The target is a histidine kinase from Roseobacteraceae, possibly a single domain of the protein.

Target sequence: MTKVLICEDEALVALDLQMILEDAGFDVVGSYPSVSKAMSALALMKPDLAVLDVRLADGEVFPVADQLKEMGVGIIFHSGHLVKGDITNTFPDAECCMKPVAPGTLIGALKRLQTLDPALPG

Starting binder sequence: PSREEVFREILRRFYKWLRRQKEGDKEALIRLIAGMVKEFGVSDEDMEQIARLFYLQMAIHFGEVVSERDVQEVIEEVRSRL

A model of the two together, with the target as the first chain:
Amino acid sequence: MTKVLICEDEALVALDLQMILEDAGFDVVGSYPSVSKAMSALALMKPDLAVLDVRLADGEVFPVADQLKEMGVGIIFHSGHLVKGDITNTFPDAECCMKPVAPGTLIGALKRLQTLDPALPG
Amino acid sequence: PSREEVFREILRRFYKWLRRQKEGDKEALIRLIAGMVKEFGVSDEDMEQIARLFYLQMAIHFGEVVSERDVQEVIEEVRSRL
């Protein structure tokens, strides 16, 4: 079962994302409201994919995204504002979705990332 | 139950209800939310977040574009039924 990590500081939105993913057959291995907690988790485990809010309780998610990219983890950014150009330049393989995300849109993005991961290097 | 356990149950009920809908029935959604908020004793702040998320998710589900005014109207309608 594909392992997904969530970074989102709003509890209702985090649970919405988790339930959408679990219903689609993904294994949500953790949901973290802060950069510090997410980085601590990544020291102990590697997810297959990650869904990241750009802004967390203790800052922007980019240190987490940098670590995930280095680990070869597929990234979806889940943002409430338009920073796609900036994110696209730094994370060209990442998917971007606006908040709130339609379940089909989120699942489609995850499946595109899965196809790249198994069929292509890294 | 914890706040997270309440949110999880409310989300489960919303998506079960949404799967049965043929169209974006705003009045039915307002009744659903108000009923759950009363049942679980949800705070006004959490009620606002629930109403906003569910209305936007219903709108997305049916391919509808809604304004911030529409969202605020749903919130006030839920509040009026508490």

All structures and binding outcomes described here come from computed models of the complex, and none is measured.

The first mutant changes Q to K at position 49 of the binder, and as a result predicted affinity increases. Q49, on helix 3, only grazes target L12, whereas K49 lies against target E10 and forms a salt bridge with it. The new charge pair probably accounts for the gain, even though binder R8 loses its salt bridge to target E22. This mutant becomes the parent.

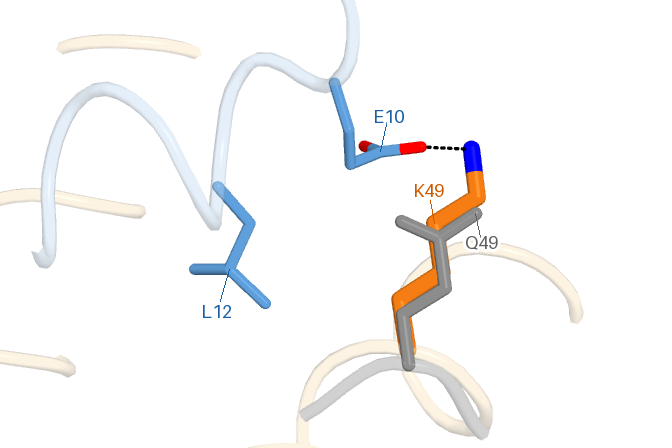
Q to K at binder position 49 beside target E10 and L12, with the old side chain in gray, the new one in orange and target residues in blue. Each close-up shows one of several predicted models, with close polar atoms joined by dashes; the text goes by what most predictions agree on, which may be fewer bonds.

The effect of K to L at position 49, L to R at 56 and I to Y at 60 on modelled binding, judged against the parent, is a reduction. L49 cannot form the salt bridge and scarcely reaches target E10 and L12. R56 still rests on target P100, while Y60 keeps target A102 but trades P100 for P103. Binder Q57 also loses its hydrogen bond to the backbone of target V101. Either lost polar contact could contribute, and K49 stays in the parent.

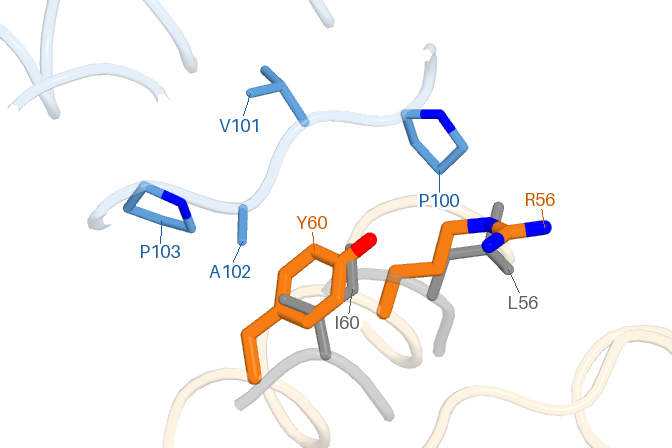
I to Y at position 60 and L to R at 56, with target P100, V101, A102 and P103.

With F to Y at position 7, L to F at 11 and R to K at 12, all on helix 1, the predicted association with the target deteriorates sharply. F7 covers target A11, L12 and L15, but Y7 retains only L12. F11 keeps the partners of the leucine, and position 12 remains marginal. Elsewhere, binder E4 leaves target L15 and K49 loses target E10, despite new contacts that include the restored bridge from binder R8 to target E22. The larger side chains may seat the helix less well.

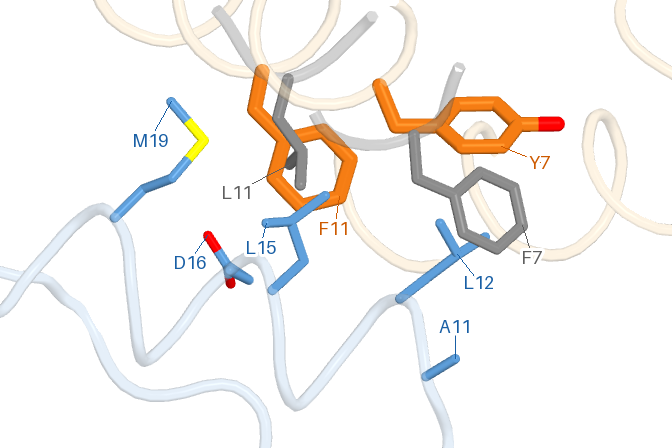
L to F at position 11 and F to Y at 7, with target A11, L12, L15, D16 and M19.

A mutant with F to M at position 7, R to A at 12 and Q to A at 57 has a far looser computed grip than the parent. No reliable bound arrangement emerges. In the parent, Q57 hydrogen bonds to target D16 and the V101 backbone, which an alanine side chain cannot do. Methionine also replaces the ring that covers a hydrophobic patch at position 7, so no single substitution can be blamed.

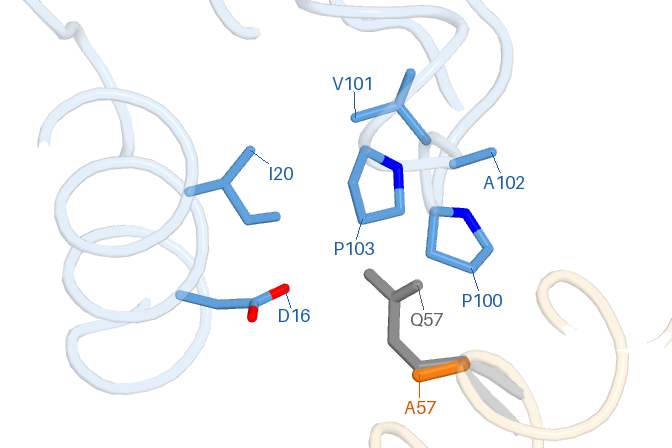
Q to A at position 57, overlaid on the parent's pose near target D16 and V101.

As a result of Y to L at position 15, predicted affinity decreases greatly. Binder Y15 lies against target D16 and hydrogen bonds to it, and with leucine in its place the model finds no dependable binding mode. Because this substitution stands alone, it shows that the position matters. The likely reason is that a buried carboxylate needs a hydrogen bond donor, which leucine lacks.

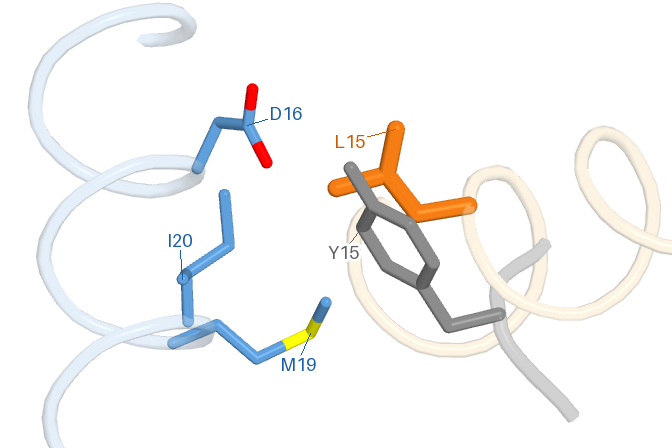
Y to L at position 15, with target D16, M19 and I20.

The effect of R to Q at position 3, I to R at 50 and Q to M at 57 on modelled binding is a large reduction. The placement of the binder becomes uncertain. R3 is peripheral in the parent, just brushing target A11, so the other substitutions are more probable causes. Arginine puts a charge where I50 meets the nonpolar target L12, and methionine lacks the amide that bonds to target D16 and V101.

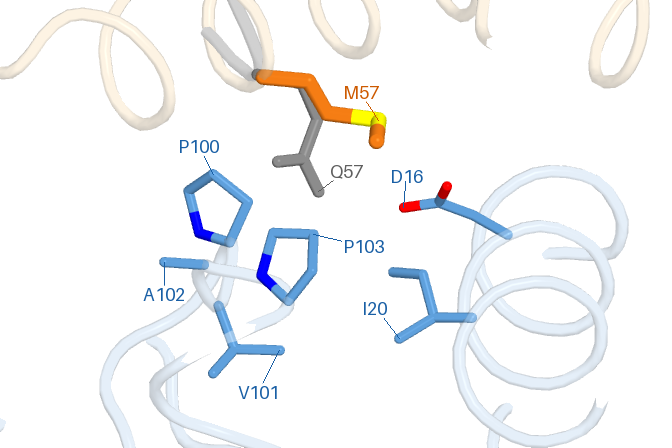
Q to M at position 57, overlaid on the parent's pose near target D16 and V101.

With L to E at position 11, the computed association deteriorates severely. Binder L11 sits among target L12, L15, D16 and M19, and the mutant cannot be docked with confidence. A glutamate here would bury a negative charge against hydrophobic side chains and next to the acidic D16, a plausible explanation for the loss.

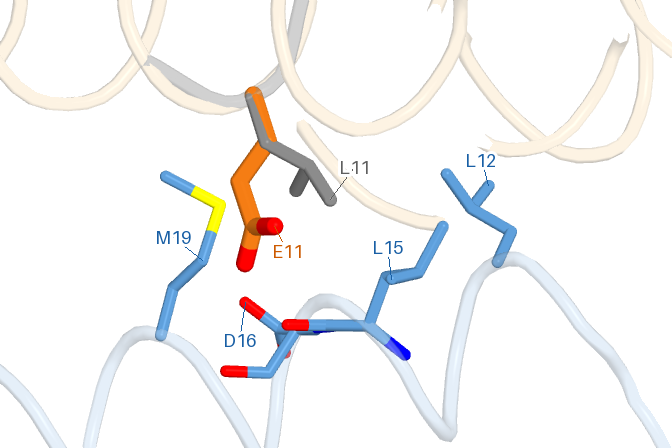
L to E at position 11, overlaid on the parent's pose with target L12, L15, D16 and M19.

The mutant with L to F at position 11 alone has a looser predicted grip than the parent. F11 reaches the same target residues as the leucine, but its neighbours adjust. Binder E4 and F7 both leave target L15, and K49 moves its packing from target E10 to L12, while R8 regains target E22. The ring appears too bulky for the site. The loss is smaller than when this substitution accompanies Y7 and K12, suggesting that one or both of those add a cost.

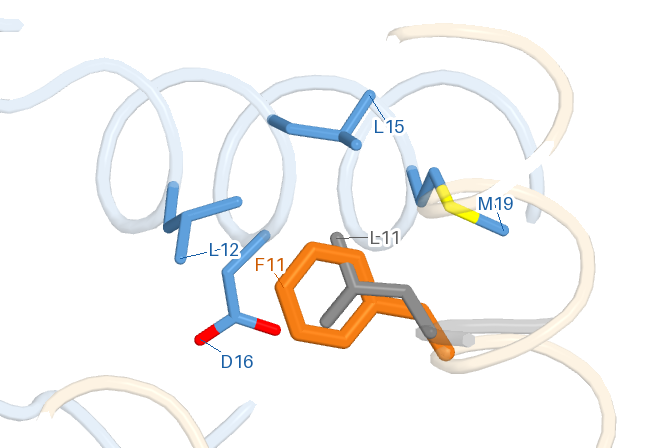
L to F at position 11, with target L12, L15, D16 and M19.

As a result of F to I at position 7, R to H at 8 and L to V at 56, predicted affinity falls steeply. I7 keeps target L12 and L15 but misses A11, H8 contacts target M19 where R8 contacts L15, and V56 stays on target P100. Binder E4 loses target L15 and I60 loses P100. A new salt bridge from binder R3 to target E10 does not compensate, perhaps because packing thins on both helices.

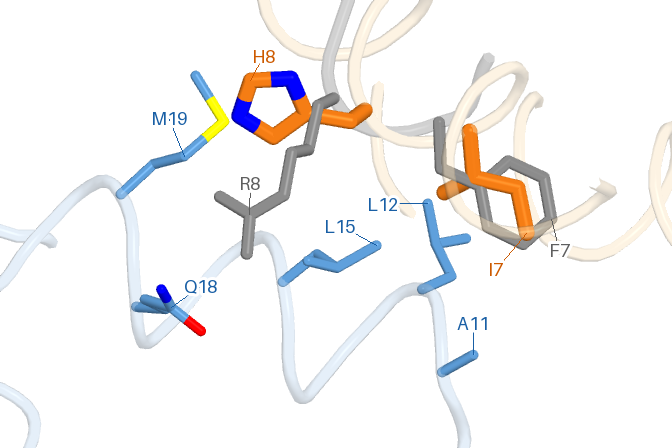
F to I at position 7 and R to H at 8, with target A11, L12, L15, Q18 and M19.

The effect of I to F at position 50 on modelled binding is a reduction. Both side chains sit against target L12, so the contacts do not explain the difference. The ring may simply fit this spot on helix 3 less well than isoleucine does.

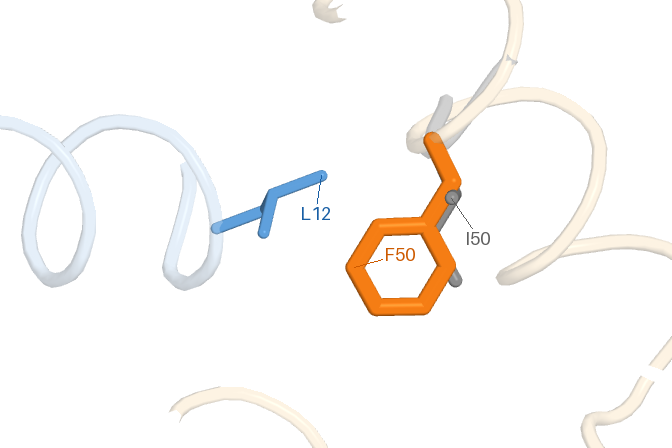
I to F at position 50, with target L12.

With R to Q at position 12, I to V at 50 and L to E at 53, the predicted association deteriorates greatly. The models yield no trustworthy complex. In the parent, L53 contacts target L12 and D16, so glutamate would again place an acid beside both a hydrophobic residue and another acid. This is a likely cause, although the shorter V50 and the loss of R12 are not tested separately.

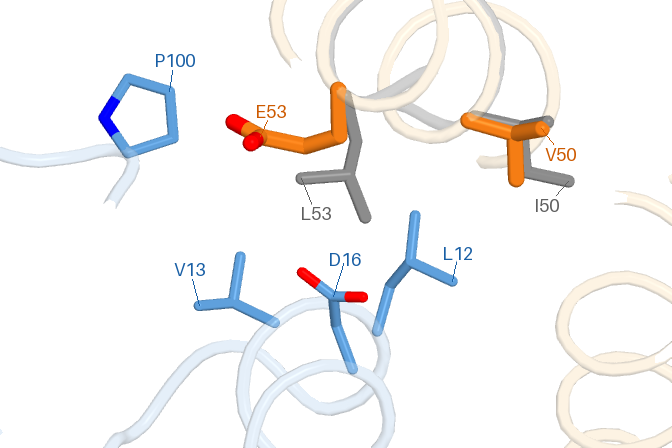
L to E at position 53 and I to V at 50, overlaid on the parent's pose with target L12, V13, D16 and P100.

A mutant with P to M at position 1, A to V at 34 and V to F at 74 has a computed grip about as tight as the parent's. These positions lie at the N terminus, on helix 2 and on helix 4, and none contacts the target consistently before or after substitution. That fits the neutral result, and the parent is retained.

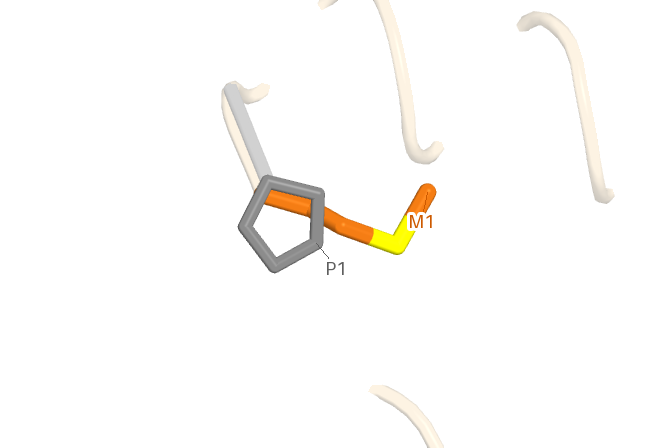
P to M at position 1, with no target residue near enough to be drawn.

As a result of Y to F at position 15, K to N at 49 and L to I at 53, predicted affinity decreases greatly. F15 contacts target L12 and D16 but has no hydroxyl for the hydrogen bond. N49 makes no lasting contact, and I53 keeps target L12 but not D16. The binder shifts, with E4 and F7 leaving target L15 and L11 leaving D16. Binder R8, R12 and R19 form salt bridges to target E22, D23 and D16, respectively, yet these apparently cannot replace the original contacts.

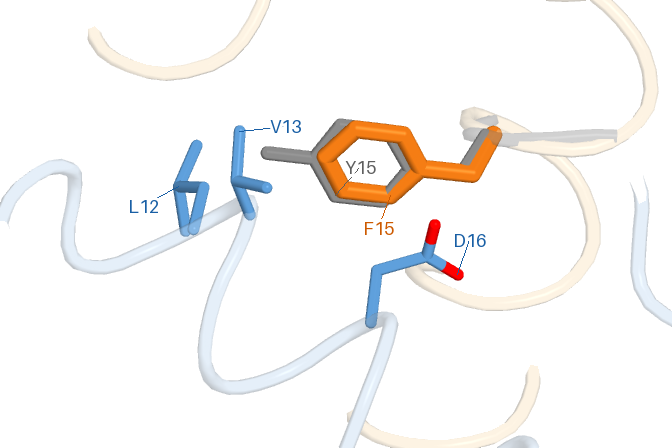
Y to F at position 15 with target L12, V13 and D16, shown with the parent overlaid on the mutant's pose.

The effect of L to I at position 56 on modelled binding is a reduction. Both isomers rest on target P100, and the contacts give no clear reason for the result. Isoleucine branches closer to the backbone, which may suit the proline ring or the binder's own helix less well.

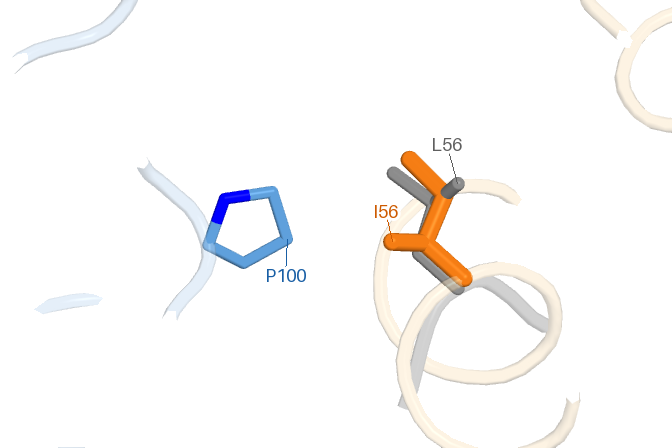
L to I at position 56, with target P100.

With F to H at position 7, L to A at 11 and K to L at 49, the computed association deteriorates sharply. No convincing bound position is found. Histidine is more polar than the ring it replaces, alanine is too short to fill the space between target L12, L15 and M19, and leucine cannot pair with target E10. All three could contribute.

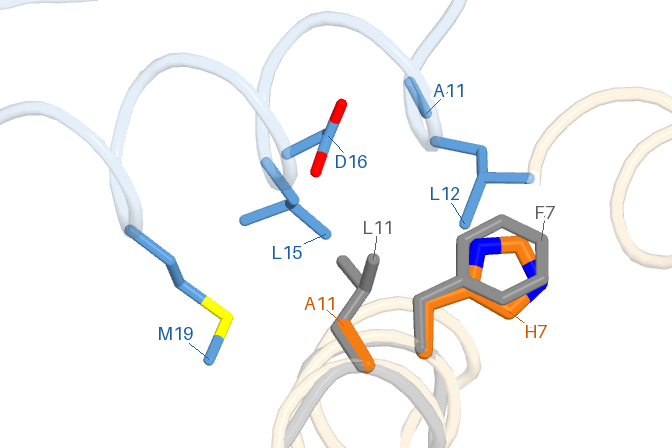
L to A at position 11 and F to H at 7, overlaid on the parent's pose with target A11, L12, L15, D16 and M19.

A mutant with F to L at position 54, Q to R at 57 and I to L at 60 has a tighter predicted grip than the parent. R57 turns the hydrogen bond with target D16 into a salt bridge and keeps the bond to the V101 backbone. L60 holds target P100 but gives up A102, and position 54 remains without a regular target contact. Binder Y15 packs less closely on D16 but still hydrogen bonds to it. The new charge pair is the likeliest source of the gain, although no mutant isolates it. All three substitutions pass into the new parent.

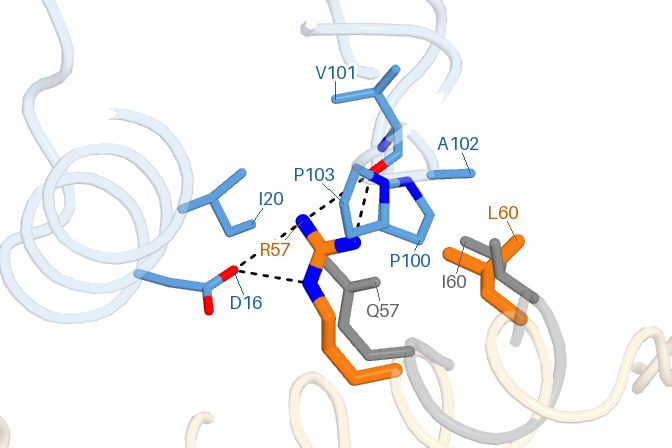
Q to R at position 57 and I to L at 60, with target D16, I20, P100, V101, A102 and P103.

As a result of E to Q at position 4, L to M at 11 and I to M at 50, predicted affinity drops far below that of the new parent. Q4 draws back from target L15, M11 keeps target D16 and M19 but loses L12 and L15, and M50 hardly reaches target L12. The flexible methionines appear to cover the target's leucines less well than the branched residues do, and the substitutions are not kept.

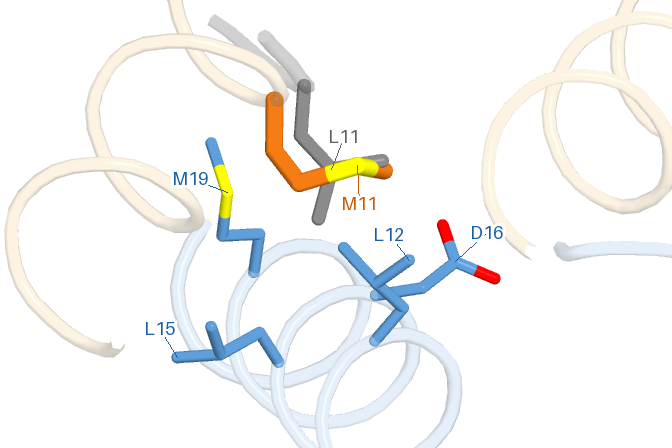
L to M at position 11, with target L12, L15, D16 and M19.

The best design overall carries Q to K at position 49, F to L at 54, Q to R at 57 and I to L at 60. Its interface is modelled with confidence, and it is predicted to bind far better than the starting design.

Final binder sequence: PSREEVFREILRRFYKWLRRQKEGDKEALIRLIAGMVKEFGVSDEDMEKIARLLYLRMALHFGEVVSERDVQEVIEEVRSRL

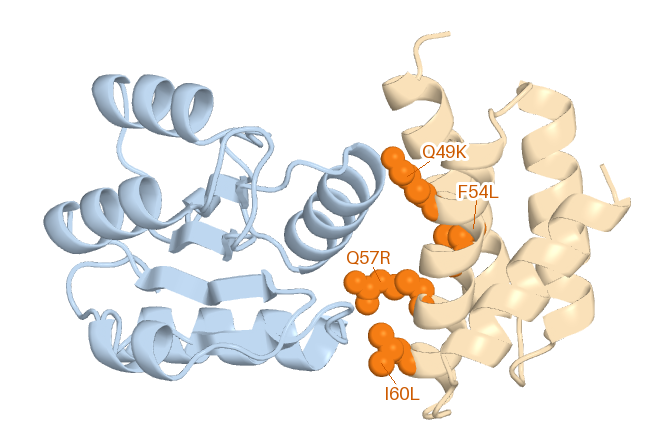
The final complex, with the target in pale blue, the binder in pale orange and the side chains that differ from the start as orange spheres.

For this target, the predictions favor a closely fitted hydrophobic core with positive charges placed at specific acids. Binder F7, L11, I50 and L53 together cover target A11, L12, L15 and M19, with E4 also resting on L15. Leucine is preferred at position 11 and isoleucine at 50, and an aromatic ring at either lowers predicted affinity. The support for F7 and L53 is less direct, since they change only alongside other residues. Target D16 is best served by a hydrogen bond from binder Y15 and a salt bridge from R57, which also reaches the V101 backbone. Target E10 favors lysine at position 49, and target P100 is covered by leucines at 56 and 60.

The predictions argue against acidic side chains near target L12 and D16, changes of size or shape in the core, isoleucine at 56, and the loss of hydrogen bond donors at 15 and 57. Extra salt bridges toward target E22 and D23 do not appear to make up for disturbed packing.